Substitutions in a minibinder against a HAD domain-containing protein

The target is a HAD domain-containing protein from Anaerostipes, or possibly one domain of it.

Target sequence: MREKTDQFHEKVVFLDVDGVLNSDEFLKRHTQEIISIDYVKILKEIVDRTNAALVLSSSWKCGWSKEEVDPFCVPLVEALSNEGLEIMDKVPEFIGKEKEISQWLFGHPYVKGILILDDASLKLEDYHLESYFLQTQYYGPAGGLRKEDIKKSNSNIRQRIFFRDNSLIRNFKGAWS

Starting binder sequence: MDKETQEAFKKELDEILAAGDADAGQKLLRRLLRYRDKSGDKSGFKELDKLIAKVRSFLKYMKKKQ

Predicted structure:
């Protein structure tokens, strides 16, 4: 309630963790760390350029809330906080990440810019979300967030497709269907 | 999740709990969460989430003992 009424964001980044804020190569080199500060700094630049809020779309969400953070999630929250970032919200629990993101957006019709950061092969076409997807890699030397993703994120986050937004549906489908 | 994968995770968890190995528990939890995030087949998520809950409880208990 407070987060929704106190902070109103027109742009959101749906944030995965594994494959975005870490990678196979990072984890092999840093056995005592699970979140890469370098990848978080890239996320910070994305957020600074877009003014987007962060919505946790990872299964890590089971250990996170505004009130309580499980020990396994503390490194994530601390790494974000050290860069001045915070998780605003998390997607609801459904069968499938695509549905979870779609349902979150259904409940937030004022959101106009969307970026989805994930390394998974998401079937976003079924939810008309494929244009917002910036897919990372978990494996290989290009794993995790990269500096080139900063420029791509500006391109992807600029425009929500309004076909499912109430205002666009009214102008496009409600007027003509 | 197929039955072989489910049995493998259960066996690994049982061994971790018996050994009281918090480090192995954290590694298993990350693998379970990644499996959940990358699975195209959502069948078996009820059983997967039970395993995740068990590992989370174990890690919270081990944190308190330290």
């Amino acid at each position: 309630m407070r987060e929704k009424t106190d902070q109103f964001h027109e742009k959101v980044v749906f944030l995965d963790v594994d494959g975005v804020l870490n990678s196979d190569e990072f984890l092999k080199r840093h056995t005592q760390e699970i979140i890469s500060i370098d990848y978080v700094k890239i996320l910070k630049e994305i957020v600074d350029r877009t003014n987007a809020a962060l919505v946790l779309s990872s299964s890590w969400k089971c250990g996170w809330s505004k009130e309580e953070v499980d020990p396994f999630c503390v490194p994530l929250v601390e790494a974000l906080s050290n860069e001045g970032l915070e998780i605003m919200d998390k997607v609801p629990e459904f069968i499938g990440k695509e549905k979870e993101i779609s349902q979150w957006l259904f409940g937030h019709p004022y959101v106009k810019g969307i970026l989805i950061l994930d390394d998974a092969s998401l079937k976003l076409e079924d939810y008309h979300l494929e244009s917002y997807f910036l897919q990372t890699q978990y494996y290989g030397p290009a794993g995790g967030l990269r500096k080139e993703d900063i420029k791509k994120s500006n391109s992807n986050i600029r425009q929500r497709i309004f076909f499912r937004d109430n205002s666009l549906i009214r102008n496009f489908k409600g007027a003509w269907s | 999740m197929d039955k072989e994968t489910q049995e493998a995770f259960k066996k690994e968890l049982d061994e971790i709990l018996a050994a009281g190995d918090a480090d192995a528990g954290q590694k298993l939890l990350r693998r379970l969460l990644r499996y959940r995030d990358k699975s195209g087949d959502k069948s078996g998520f009820k059983e997967l989430d039970k395993l995740i809950a068990k590992v989370r409880s174990f890690l919270k208990y081990m944190k308190k003992k330290q």

All structures and outcomes here are computer predictions, and none is a laboratory measurement.

1. The binder's Leu29, on helix 2, rests against target Phe72. What does Leu29 to Tyr do? Result: The variant ranks far lower than the starting design, which is the current lead. No reliable bound structure emerges. Two aromatic rings can pack well together, but tyrosine may be too bulky for this spot.

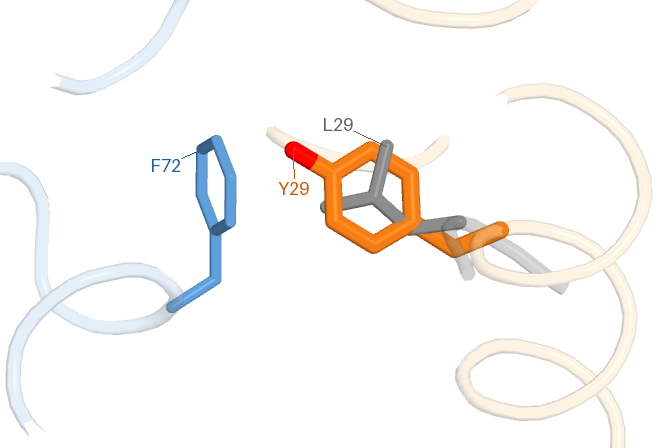
Leu29 to Tyr beside target Phe72, with the old side chain in gray, the new one in orange and the target in blue. These views use one predicted model apiece and draw its polar contacts as dashes; the discussion ignores those that don't recur across predictions.

2. Binder Asp37, on helix 2, hydrogen-bonds to target Ser58 and Ser59 and forms a salt bridge with Lys97, while lying near the like-charged Asp16. How does Asp37 to Asn fare? Result: A much weaker binder is expected, and its placement on the target is uncertain. Asparagine keeps the shape but loses the charge, so the salt bridge and strong hydrogen-bond acceptance probably outweigh any repulsion from Asp16.

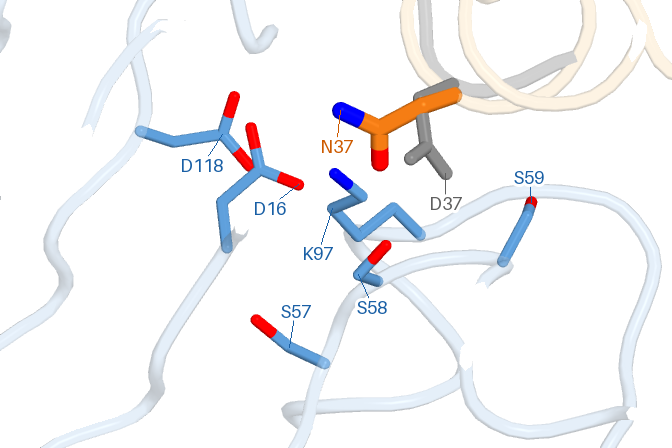
Asp37 to Asn, overlaid on the earlier pose, with target Asp16, Ser58, Ser59 and Lys97 among the residues shown.

3. Binder Leu33, also on helix 2, nestles against target Ser59, Trp60 and Phe72. What follows from Leu33 to Pro? Result: The ranking falls steeply, with no dependable docking. Proline offers less hydrophobic reach and lacks the backbone NH that a helix needs, and either could be responsible.

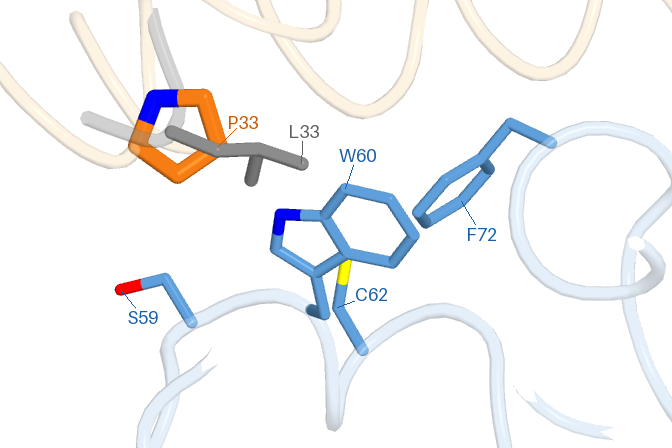
Leu33 to Pro, overlaid on the earlier pose, near target Ser59, Trp60, Cys62 and Phe72.

4. Binder Ser57, on helix 3, has no consistent contact with the target. Does Ser57 to Glu matter? Result: It ranks about level with the current lead and is not kept. Glutamate makes no lasting contact either, which likely explains why the added charge is tolerated.

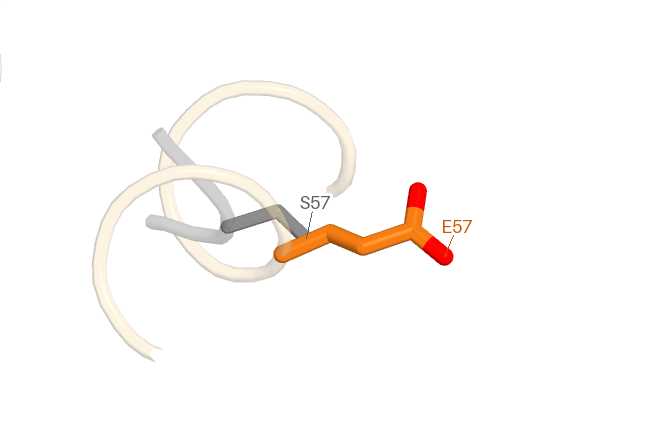
Ser57 to Glu, with no target residue close enough to be shown.

5. What about Leu33 to Val, at the binder position that meets target Ser59, Trp60 and Phe72? Result: This variant is expected to be a far weaker binder, and the prediction cannot place it with confidence. Valine is hydrophobic but shorter and less suited to a helix, so greasy character alone appears insufficient.

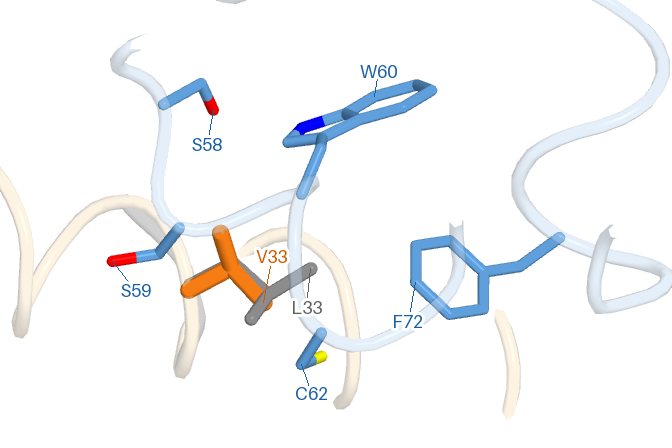
Leu33 to Val, overlaid on the earlier pose, beside target Ser58, Ser59, Trp60, Cys62 and Phe72.

6. Binder Arg36, on helix 2, touches target Ser59 and pairs with the charge of Glu93. What is the effect of Arg36 to His? Result: The variant ranks lower. Histidine lies against target Ser59 and Phe94, and the backbone of binder Leu33 gains a hydrogen bond to Ser59. The salt bridge is gone, however, and a short, mostly neutral side chain is probably a poor partner for Glu93.

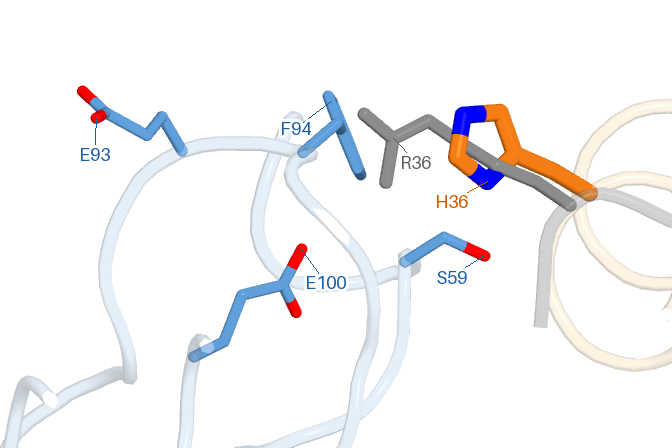
Arg36 to His near target Ser59, Glu93, Phe94 and Glu100.

7. Binder Asp49, on helix 3, sits close to target Glu93, another negative charge. What happens with Asp49 to Asn? Result: It ranks far below the current lead. Asparagine has no steady contact with the target. Removing a repulsion would ordinarily help, so the contacts do not explain this outcome.

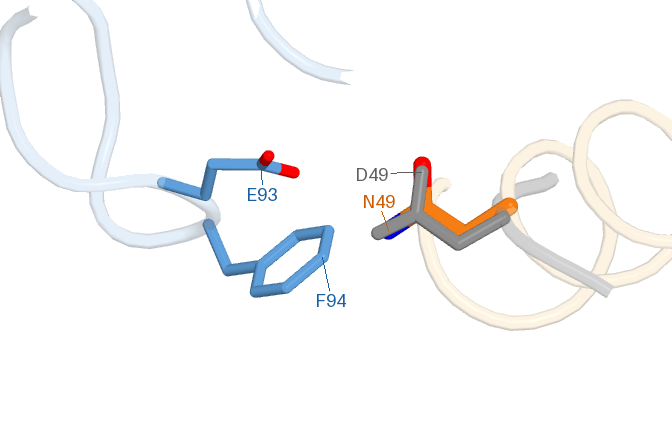
Asp49 to Asn near target Glu93 and Phe94.

8. From helix 3, binder Arg56 packs against target Cys62 and Phe72, hydrogen-bonds to the Cys62 backbone and forms a salt bridge with Asp70. How does Arg56 to Leu compare? Result: Predicted binding is much weaker, with no trustworthy arrangement of the complex. Leucine can make neither polar interaction, which is the likely cost.

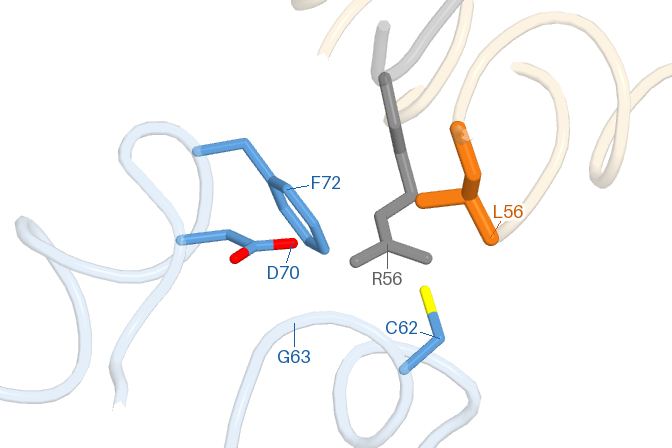
Arg56 to Leu beside target Cys62, Gly63, Asp70 and Phe72.

9. Binder Arg34, on helix 2, forms a salt bridge with target Asp119 and leans on Tyr138. What comes of Arg34 to Lys? Result: The variant ranks much lower. Lysine keeps both contacts and the binder's Leu33 backbone gains a hydrogen bond to target Ser59, while binder Lys38 loses its salt bridge with target Asp118. These shifts do not clearly account for so large a drop, though arginine's broad, flat tip may fit the site better.

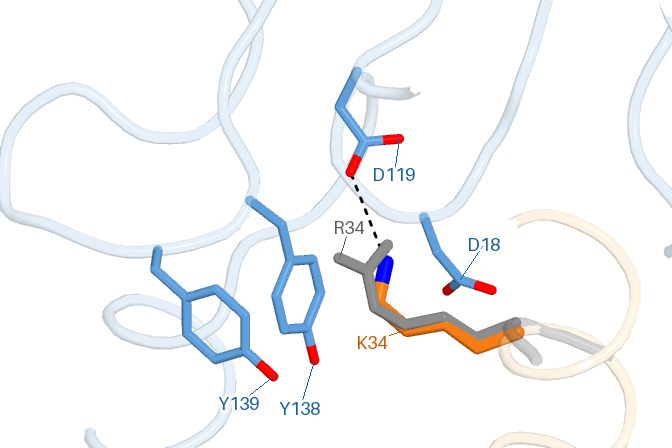
Arg34 to Lys among target Asp18, Asp119, Tyr138 and Tyr139.

10. Binder Lys42, in a loop, lies against target Ile95 and Gly96. Where does Lys42 to Tyr rank? Result: It ranks higher and becomes the current lead, so Tyr42 is carried forward. Tyrosine touches the same two residues. Its ring might cover them more fully, but the unchanged contacts leave the reason open.

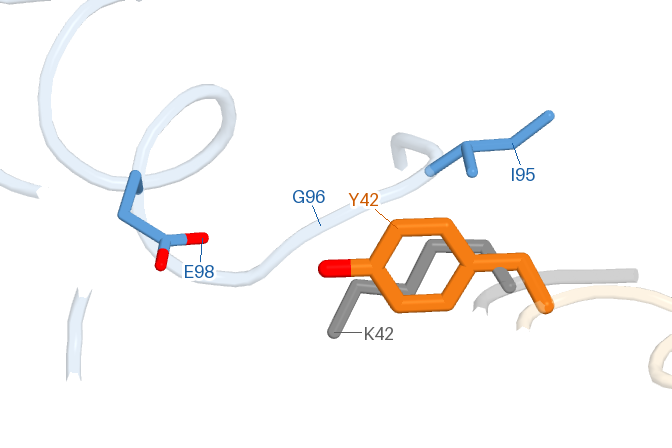
Lys42 to Tyr beside target Ile95, Gly96 and Glu98.

11. Binder Arg34 still meets target Asp119 and Tyr138 in the current lead. What does Arg34 to Ile bring? Result: The expectation is a far weaker binder, for which no convincing bound position is found. Isoleucine cannot pair with an acid. Taken with the lysine variant, this suggests that arginine's shape matters as well as its charge.

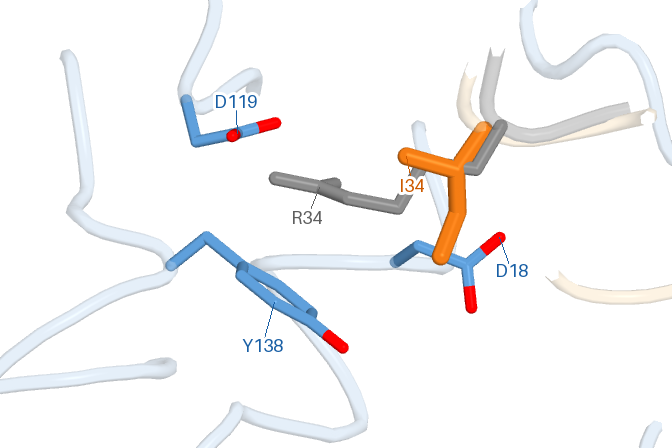
Arg34 to Ile near target Asp18, Asp119 and Tyr138.

12. How does Leu33 to Thr play out, given the leucine's packing against target Ser59, Trp60 and Phe72? Result: It ranks far lower, and the docking is again unreliable. Proline, valine and threonine are all shorter than leucine and less favorable in a helix, so reach and helix stability are both plausible explanations.

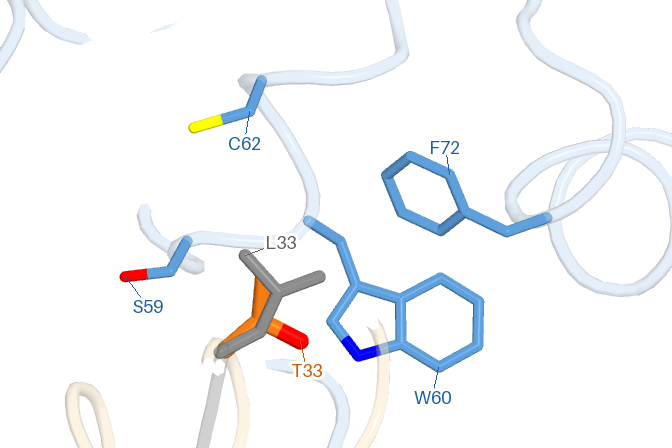
Leu33 to Thr near target Ser59, Trp60, Cys62 and Phe72.

13. In the current lead, binder Arg30 on helix 2 touches only target Ile34. What changes with Arg30 to Tyr? Result: The variant is expected to be a stronger binder and takes over as the current lead, carrying Tyr30 and Tyr42. Tyr30 packs against target Ile34, Trp60 and Phe72 and hydrogen-bonds to the Phe72 backbone, while binder Gln26 now reaches Phe72 too. A ring with a polar tip seems well matched to this hydrophobic patch and its accessible backbone.

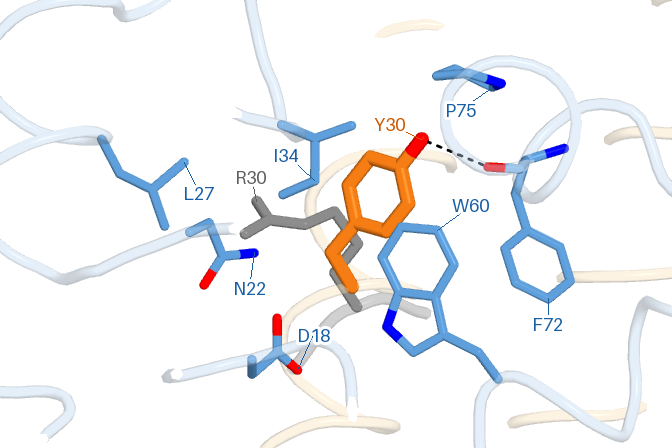
Arg30 to Tyr, with target Ile34, Trp60, Phe72 and Pro75 among the surrounding residues.

14. Binder Leu29 continues to rest on target Phe72. What is the outcome of Leu29 to Ala? Result: The ranking is essentially unchanged, and Leu29 stays. Alanine has no regular contact with the target, so the leucine's packing seems dispensable, at least with Tyr30 present. This fits the idea that the earlier tyrosine at position 29 caused crowding.

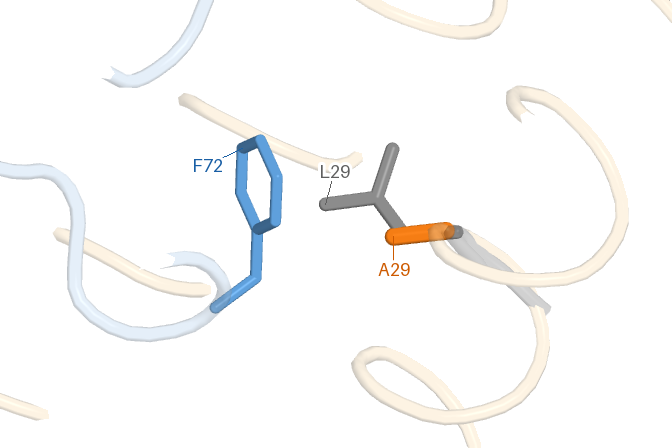
Leu29 to Ala beside target Phe72.

15. Binder Arg36 now hydrogen-bonds to target Ser59 as well as packing on it and pairing with Glu93. How does Arg36 to Lys do? Result: Predicted binding is about the same, and Arg36 is retained. Lysine keeps the packing and salt bridge but loses the hydrogen bond, while the binder's Leu33 backbone gains one to Ser59. Set beside histidine, this points to a long, positive side chain as the requirement.

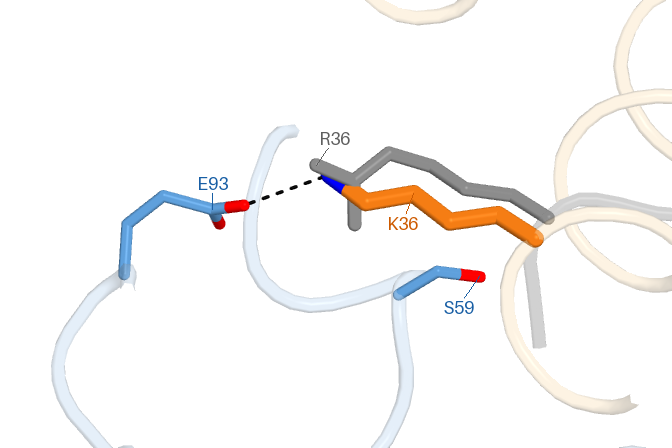
Arg36 to Lys beside target Ser59 and Glu93.

16. Binder Tyr42 covers target Ile95 and Gly96. What does the reverse substitution, Tyr42 to Lys, do? Result: It ranks roughly even with the current lead, which keeps Tyr42. Lysine touches only Ile95. The earlier benefit of tyrosine is therefore in doubt, or may matter less once Tyr30 is present.

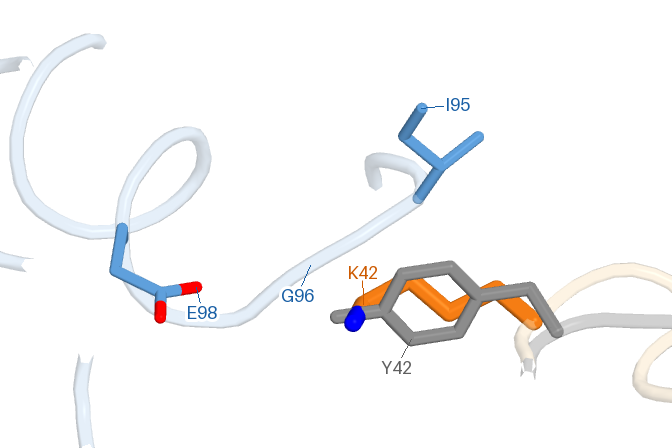
Tyr42 to Lys near target Ile95, Gly96 and Glu98.

The best design overall combines Arg30 to Tyr with Lys42 to Tyr. It ranks far higher than the starting design, and its interface is predicted with confidence.

Final binder sequence: MDKETQEAFKKELDEILAAGDADAGQKLLYRLLRYRDKSGDYSGFKELDKLIAKVRSFLKYMKKKQ

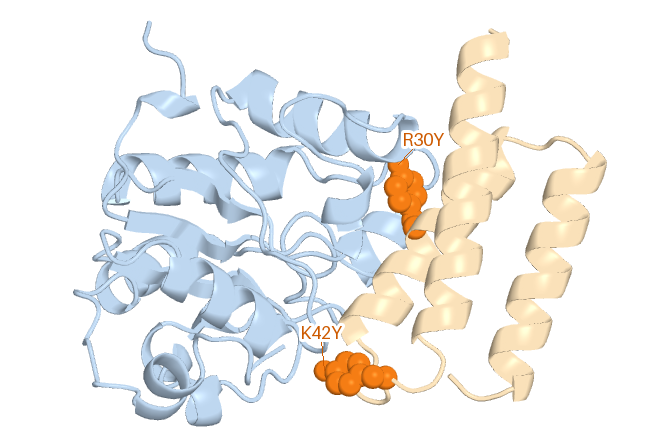
The final complex, with the target in pale blue, the binder in pale orange and the side chains that differ from the start as orange spheres.

For this target, the predictions favor a binder whose helix 2 covers the hydrophobic patch around target Trp60 and Phe72, with leucine at position 33 and tyrosine at position 30. Around that patch they favor specific charged side chains. Binder Asp37 engages target Ser58, Ser59 and Lys97, and binder Arg56 reaches from helix 3 to target Asp70 and the Cys62 backbone. Position 36 accepts arginine or lysine opposite target Glu93. At position 34, arginine is preferred to lysine or isoleucine, although in the final model it packs against target Asp18 and Tyr138 and leaves the Asp119 salt bridge to binder Lys38.

There is more freedom at binder position 42, where tyrosine's advantage is uncertain, at position 57, which tolerates glutamate, and at position 29, which tolerates alanine. The predictions argue against tyrosine at 29, short or helix-disfavoring residues at 33, histidine at 36, and removing the charge at 37 or 56. They also favor keeping Asp49 over asparagine, despite its like-charged neighbor on the target.